# Side-chain replacements in a minibinder against a DUF3806 domain

This site on a DUF3806 domain-containing protein poses two chemical problems at once: covering a helix with exposed aromatic and aliphatic side chains, and satisfying the largely acidic, polar loops and strands beside it. The starting design spans both surfaces with the two helices of a 76-residue minibinder.

Target: MALHYLSAVRLLHRADEDKARALYADVIEALEQHCTDVGVDWCGNELNITVLLTTDGEQYVAIAGRESLPWHDDRSEIGGWKAVHIDNAHGQSKVIYDTTAAEGEPPGDMSLEPLAEEVGTYVNGWRAEHGG

Starting binder: LRSAYRQFERSLRNLFDFQRRANRLFLAFLREAVREGDLAAIRRTVEEHMEVQRDVRRQLEEIVERFLSRAEAALQ

The two are predicted to dock like this:
Amino acid sequence: MALHYLSAVRLLHRADEDKARALYADVIEALEQHCTDVGVDWCGNELNITVLLTTDGEQYVAIAGRESLPWHDDRSEIGGWKAVHIDNAHGQSKVIYDTTAAEGEPPGDMSLEPLAEEVGTYVNGWRAEHGG
Amino acid sequence: LRSAYRQFERSLRNLFDFQRRANRLFLAFLREAVREGDLAAIRRTVEEHMEVQRDVRRQLEEIVERFLSRAEAALQ
């Protein structure tokens, strides 16, 4: 059975997801010590680590730096961690953790445990309140 | 503004890297179909490539729209 071109393109996407998970495995592992449903998302060519809140994907926590996570660049360009609760069902967003530095300032705190603890506390609290 | 541009540049680089890899695959599949004289495979491969390129165009438009929106917000 010959592989069709479009099928091979889909394998490129899967390989990219696997590479993204590997590149940010340390962050994912830190988050997984505090909450479940941690993954990566390539939405709009903007890489984020995500914690899914609803099964329909309309609410989640997105984790990146000042900008989307680097893919082809050095991780030093992240400049801190920022976590945002995205609520597409209600058109709202809320910053829940932010150590990112302003442009031209020294890099923000890149420590994983404070990020993971704060996100985990938020997610677990949200899930308890909303049964999810 | 600089953050909006950096986000745009990163997104664009990601898209073009994907397109480059997809183009290489397209030529490999097309070359094999041509070598075999398989007209159905040639036609299918071209049609599928056109679909991939239409999707790349949509993604480029989204990247540009996000950049312009973010740039406008930053300049207010």

All structures and binding changes here are computed, and none has been confirmed by measurement. Each mutant is built on and compared with the template, meaning the best design so far. Replacements are always in the binder, and target residues are labelled as such.

1. R2N/L15S/F18L/E48A: predicted binding deteriorates sharply versus the template. On helix 1, L18 still meets target L12 and H13 but no longer reaches V9. On helix 2, A48 cannot keep the glutamate's hydrogen bond to the target L6 backbone. Either loss could matter, and N2 also retreats from target E103.

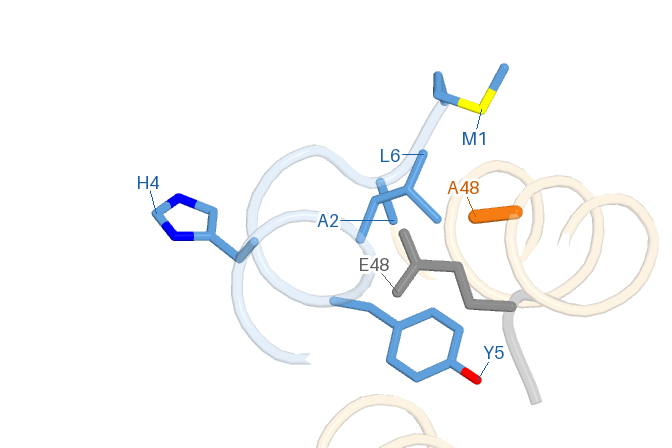
E48A beside target H4, Y5 and L6, with the old side chain gray, the new one orange and target residues blue. Here and below, any dashes link polar atoms that lie close in one sampled model; only those that persist from model to model count as bonds in the text.

2. L15T/L25T/T45F/R66D is worth a look, because it severely impairs predicted binding. No reliable pose emerges, so any explanation rests on the template. There, L25 covers target Y5, A8 and L12, and binder R66 pairs with target E46. Threonine would cover less, and aspartate would set acid against acid.

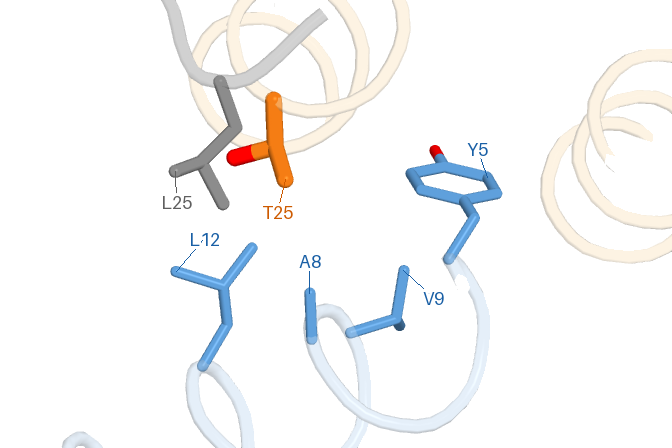
L25T with target Y5, A8, V9 and L12.

3. Once Q7R/F29M/E32R is introduced, the predicted interaction persists essentially unaltered. R7 trades hydrogen bonds to target S68 for a salt bridge with target E46. M29 keeps target H4 and Y5 but releases L3 and A8, while R32 makes no stable contact. Gains and losses may cancel, and the template stays.

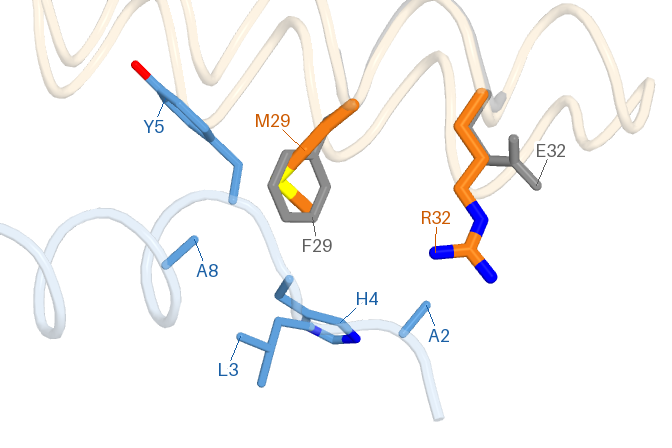
F29M and E32R near target A2, L3, H4, Y5 and A8.

4. Think of R6V/F29L/V52I/Q59L as a major downgrade to predicted binding. V6 gives up salt bridges to target E67 and E103, L59 loses the hydrogen bond to target N45, and L29 retains only target Y5. I52 adds contact with target L6, but that is apparently poor compensation.

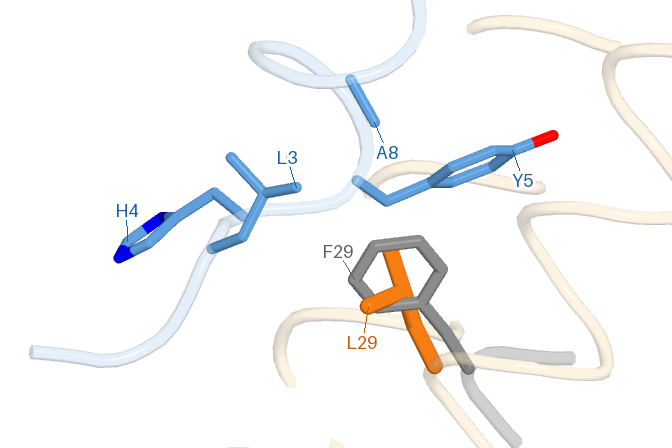
F29L with target L3, H4, Y5 and A8.

5. The verdict on S11Q/N14Y/H49F is reduced predicted binding. Q11 hydrogen-bonds to the target N45 backbone, as N14 did, and Y14 reaches target D16 and W42. F49 still lies against target Y5 but cannot hydrogen-bond to it. Binder R13 also loses its salt bridge to target D73, so the new contacts come at a price.

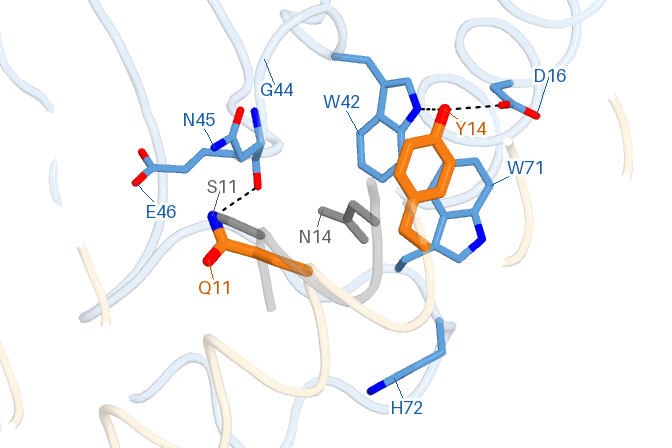
N14Y and S11Q among target D16, W42, N45 and W71.

6. F18L/F29Q/E48M/R70F: modelled binding falls far below the template's. The complex cannot be placed with confidence. Plausibly, the set strips too much from both surfaces: aromatic rings leave the target helix, M48 cannot match the glutamate's bond to the target L6 backbone, and F70 cannot pair with target E46.

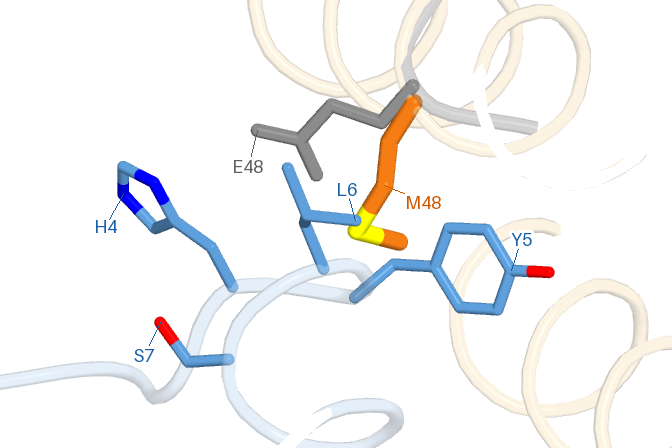
E48M near target H4, Y5 and L6, with the mutant laid onto the template's pose.

7. R6Y/D17E/L25I deserves a look, because it greatly impairs predicted binding. Y6 makes none of the arginine's salt bridges, and E17 loses target H72. I25 keeps target Y5 but not A8 or L12, which suggests that a side chain branched close to the backbone fits this patch less well than leucine.

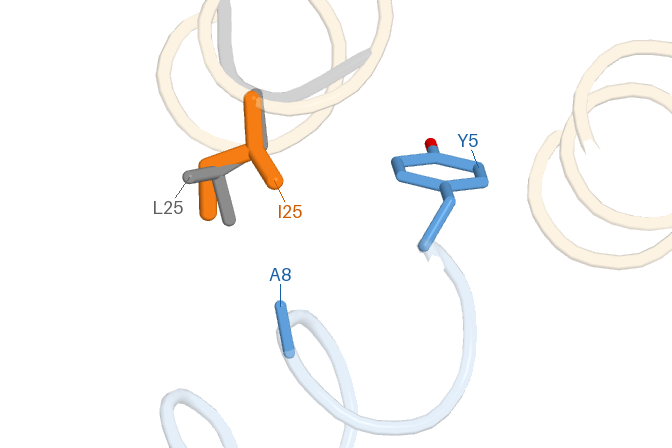
L25I with target Y5 and A8, with the old binder laid onto the new pose.

8. With R10Y/N14W/V52D in place, the computed interaction stays about as strong, and the template is retained. Y10 loses the salt bridges to target D73 and E77, although it hydrogen-bonds to E77. D52 leaves target Y5 and V9 for L6. W14 spreads across target H13, W42, N45 and W71, perhaps offsetting those losses.

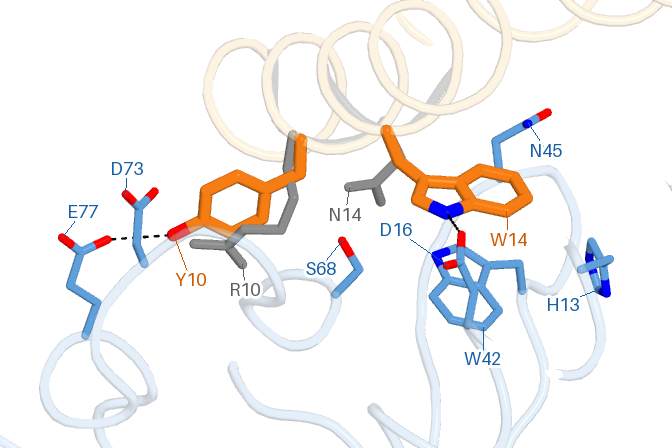
N14W and R10Y with target H13, D16, W42, N45, D73 and E77.

9. Think of Q7S/A22W/E48H as a steep downgrade to expected binding. There is no trustworthy pose to inspect. In the template, the A22 backbone hydrogen-bonds to target Y5, so tryptophan may crowd a close approach. The template's Q7 and E48 hydrogen bonds, to target S68 and L6 respectively, are also at risk.

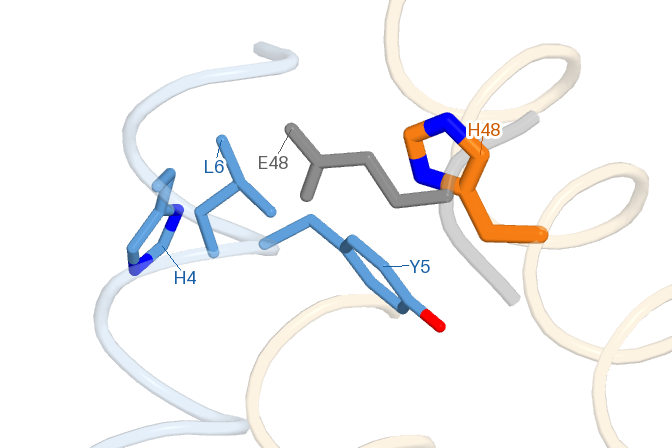
E48H beside target H4, Y5 and L6.

10. The verdict on R10K/F18M/R21Y/F26K is much reduced predicted binding. The pose is again unresolved. Y21 cannot reproduce the arginine's salt bridge to target D16, and K26 puts a charge where a ring lay against target Y5. Their effects cannot be separated from those of the milder replacements at 10 and 18.

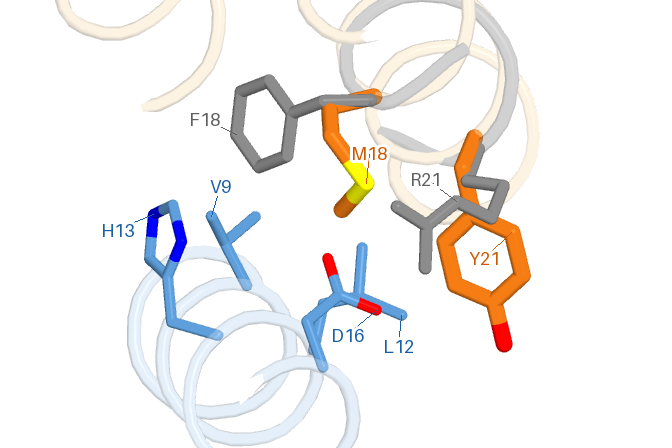
R21Y and F18M near target V9, L12, H13 and D16, with the mutant laid onto the template's pose.

11. R2E/N14S/F18W/F29L: predicted binding deteriorates versus the template. E2 brings a like charge close to target E103, S14 exchanges a hydrogen bond to target N45 for one to W71, and L29 again holds only target Y5. W18 preserves the phenylalanine's partners, so repulsion and thinner packing at 29 are the more visible suspects.

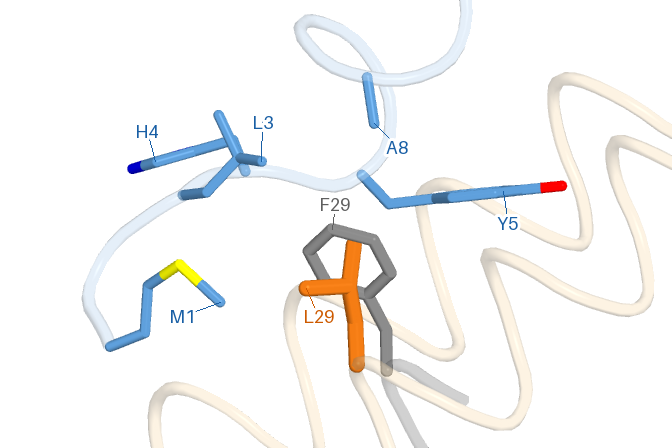
F29L with target L3, H4, Y5 and A8.

12. Q7R/S11A/F16E merits a look, because it improves predicted binding. R7 again bridges to target E46, and A11 settles against target N45, which serine only grazed. E16 makes no stable target contact, nor did the phenylalanine. Since Q7R also appears in a neutral mutant, the salt bridge alone need not explain the gain. This becomes the template.

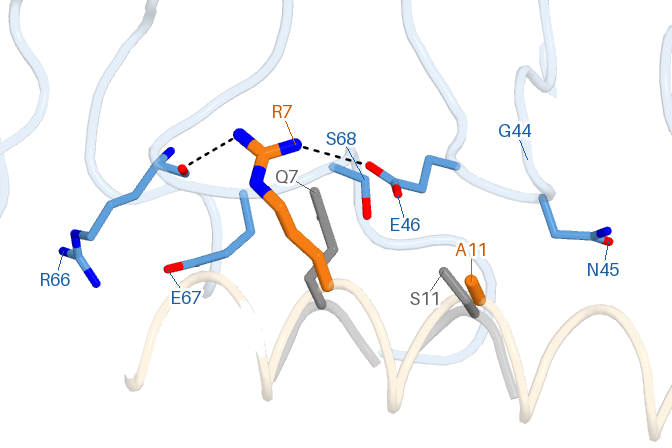
Q7R and S11A with target N45, E46, E67 and S68.

13. Once L1M/F29M/E32R/H49F is introduced, the predicted interaction strengthens, and all four replacements are carried forward. M29 lies against target H4 and Y5, and F49 against Y5 without the histidine's hydrogen bond. Binder M1 stays off the target, and R32 just brushes target A2. These contacts hardly explain the gain, though binder R10 now pairs with target D73 and L25 reaches target V9.

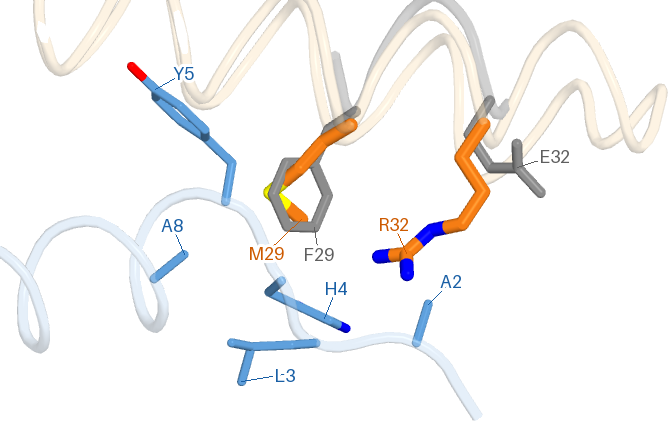
F29M and E32R near target A2, L3, H4, Y5 and A8.

14. Think of A28R/T45I/E47R as neutral for predicted binding. Positions 28 and 47 make no lasting target contact before or after, and I45 only skims target L3 and Y5. Such peripheral positions probably have little leverage, and the template is unchanged.

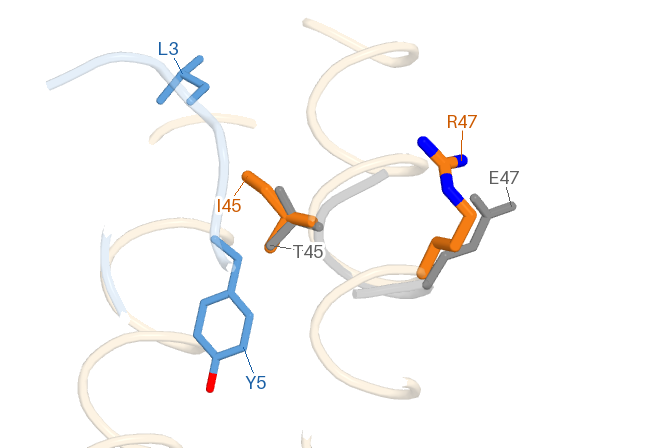
T45I and E47R near target L3 and Y5.

15. The verdict on L25W/E48W/F49I is a large drop in predicted binding. W25 abandons target Y5, A8, V9 and L12 for L3 and L11. W48 packs against the target but loses the hydrogen bonds to its Y5 and L6 backbone, and I49 disengages. The added bulk seems to displace the fit around target Y5.

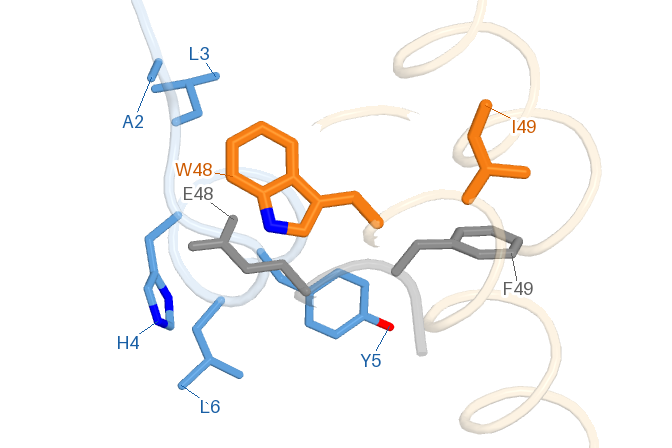
E48W and F49I with target L3, H4, Y5 and L6.

16. R10M/D17G/F18Y/E48Q: predicted binding deteriorates steeply versus the template. M10 forfeits the salt bridges to target D73 and E77, G17 loses target H72, and Y18 keeps target V9 but not H13. Q48 preserves the hydrogen bond to the target L6 backbone, though not to Y5, so much of the damage may lie in helix 1.

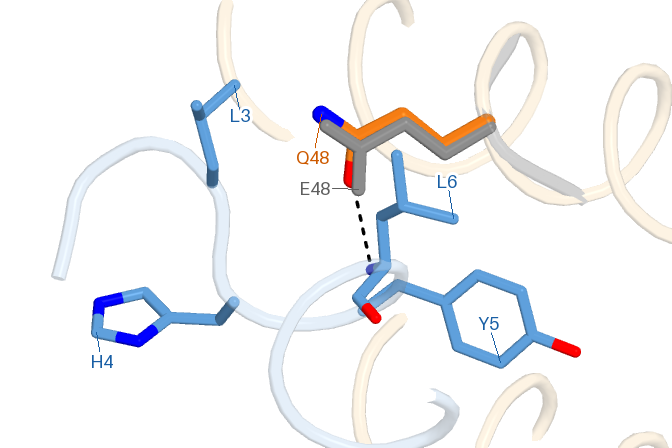
E48Q with target H4, Y5 and L6, with the old binder laid onto the new pose.

The best design is mutant 13, which carries L1M/Q7R/S11A/F16E/F29M/E32R/H49F. It has a confidently modelled interface and is predicted to bind better than the starting design.

Final binder: MRSAYRRFERALRNLEDFQRRANRLFLAMLRRAVREGDLAAIRRTVEEFMEVQRDVRRQLEEIVERFLSRAEAALQ

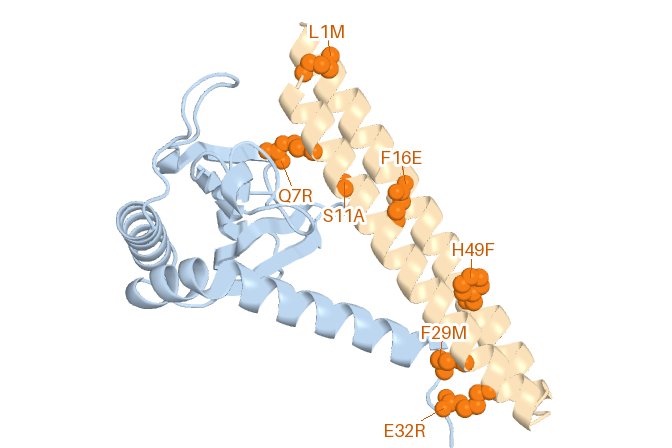
The final complex, with the target pale blue, the binder pale orange and side chains that differ from the start as orange spheres.

On the target helix, the predictions favor a close, mostly nonpolar fit around Y5, A8, V9 and L12. The binder supplies it with F18, L25, F26, M29, F49 and V52, keeps a small alanine at 22, and uses E48 to hydrogen-bond to the target backbone. Every mutant that replaces F18, L25 or E48 fares worse, although always alongside other replacements.

Around the target's acids, the predictions favor arginine: binder R7, R66 and R70 for target E46; R6, R10 and R13 for target D73 and E77; and R21 for target D16. Target N45 accepts a small A11 and hydrogen bonds from binder N14 and Q59. Tyrosine at 10 is tolerated in one mutant that also has tryptophan at 14.

The modelling argues against placing acids opposite the target's acids, removing R6, shortening the side chain at 29, or putting tryptophan at 22, 25 or 48. Because no replacement is tested alone, these remain preferences inferred from combinations.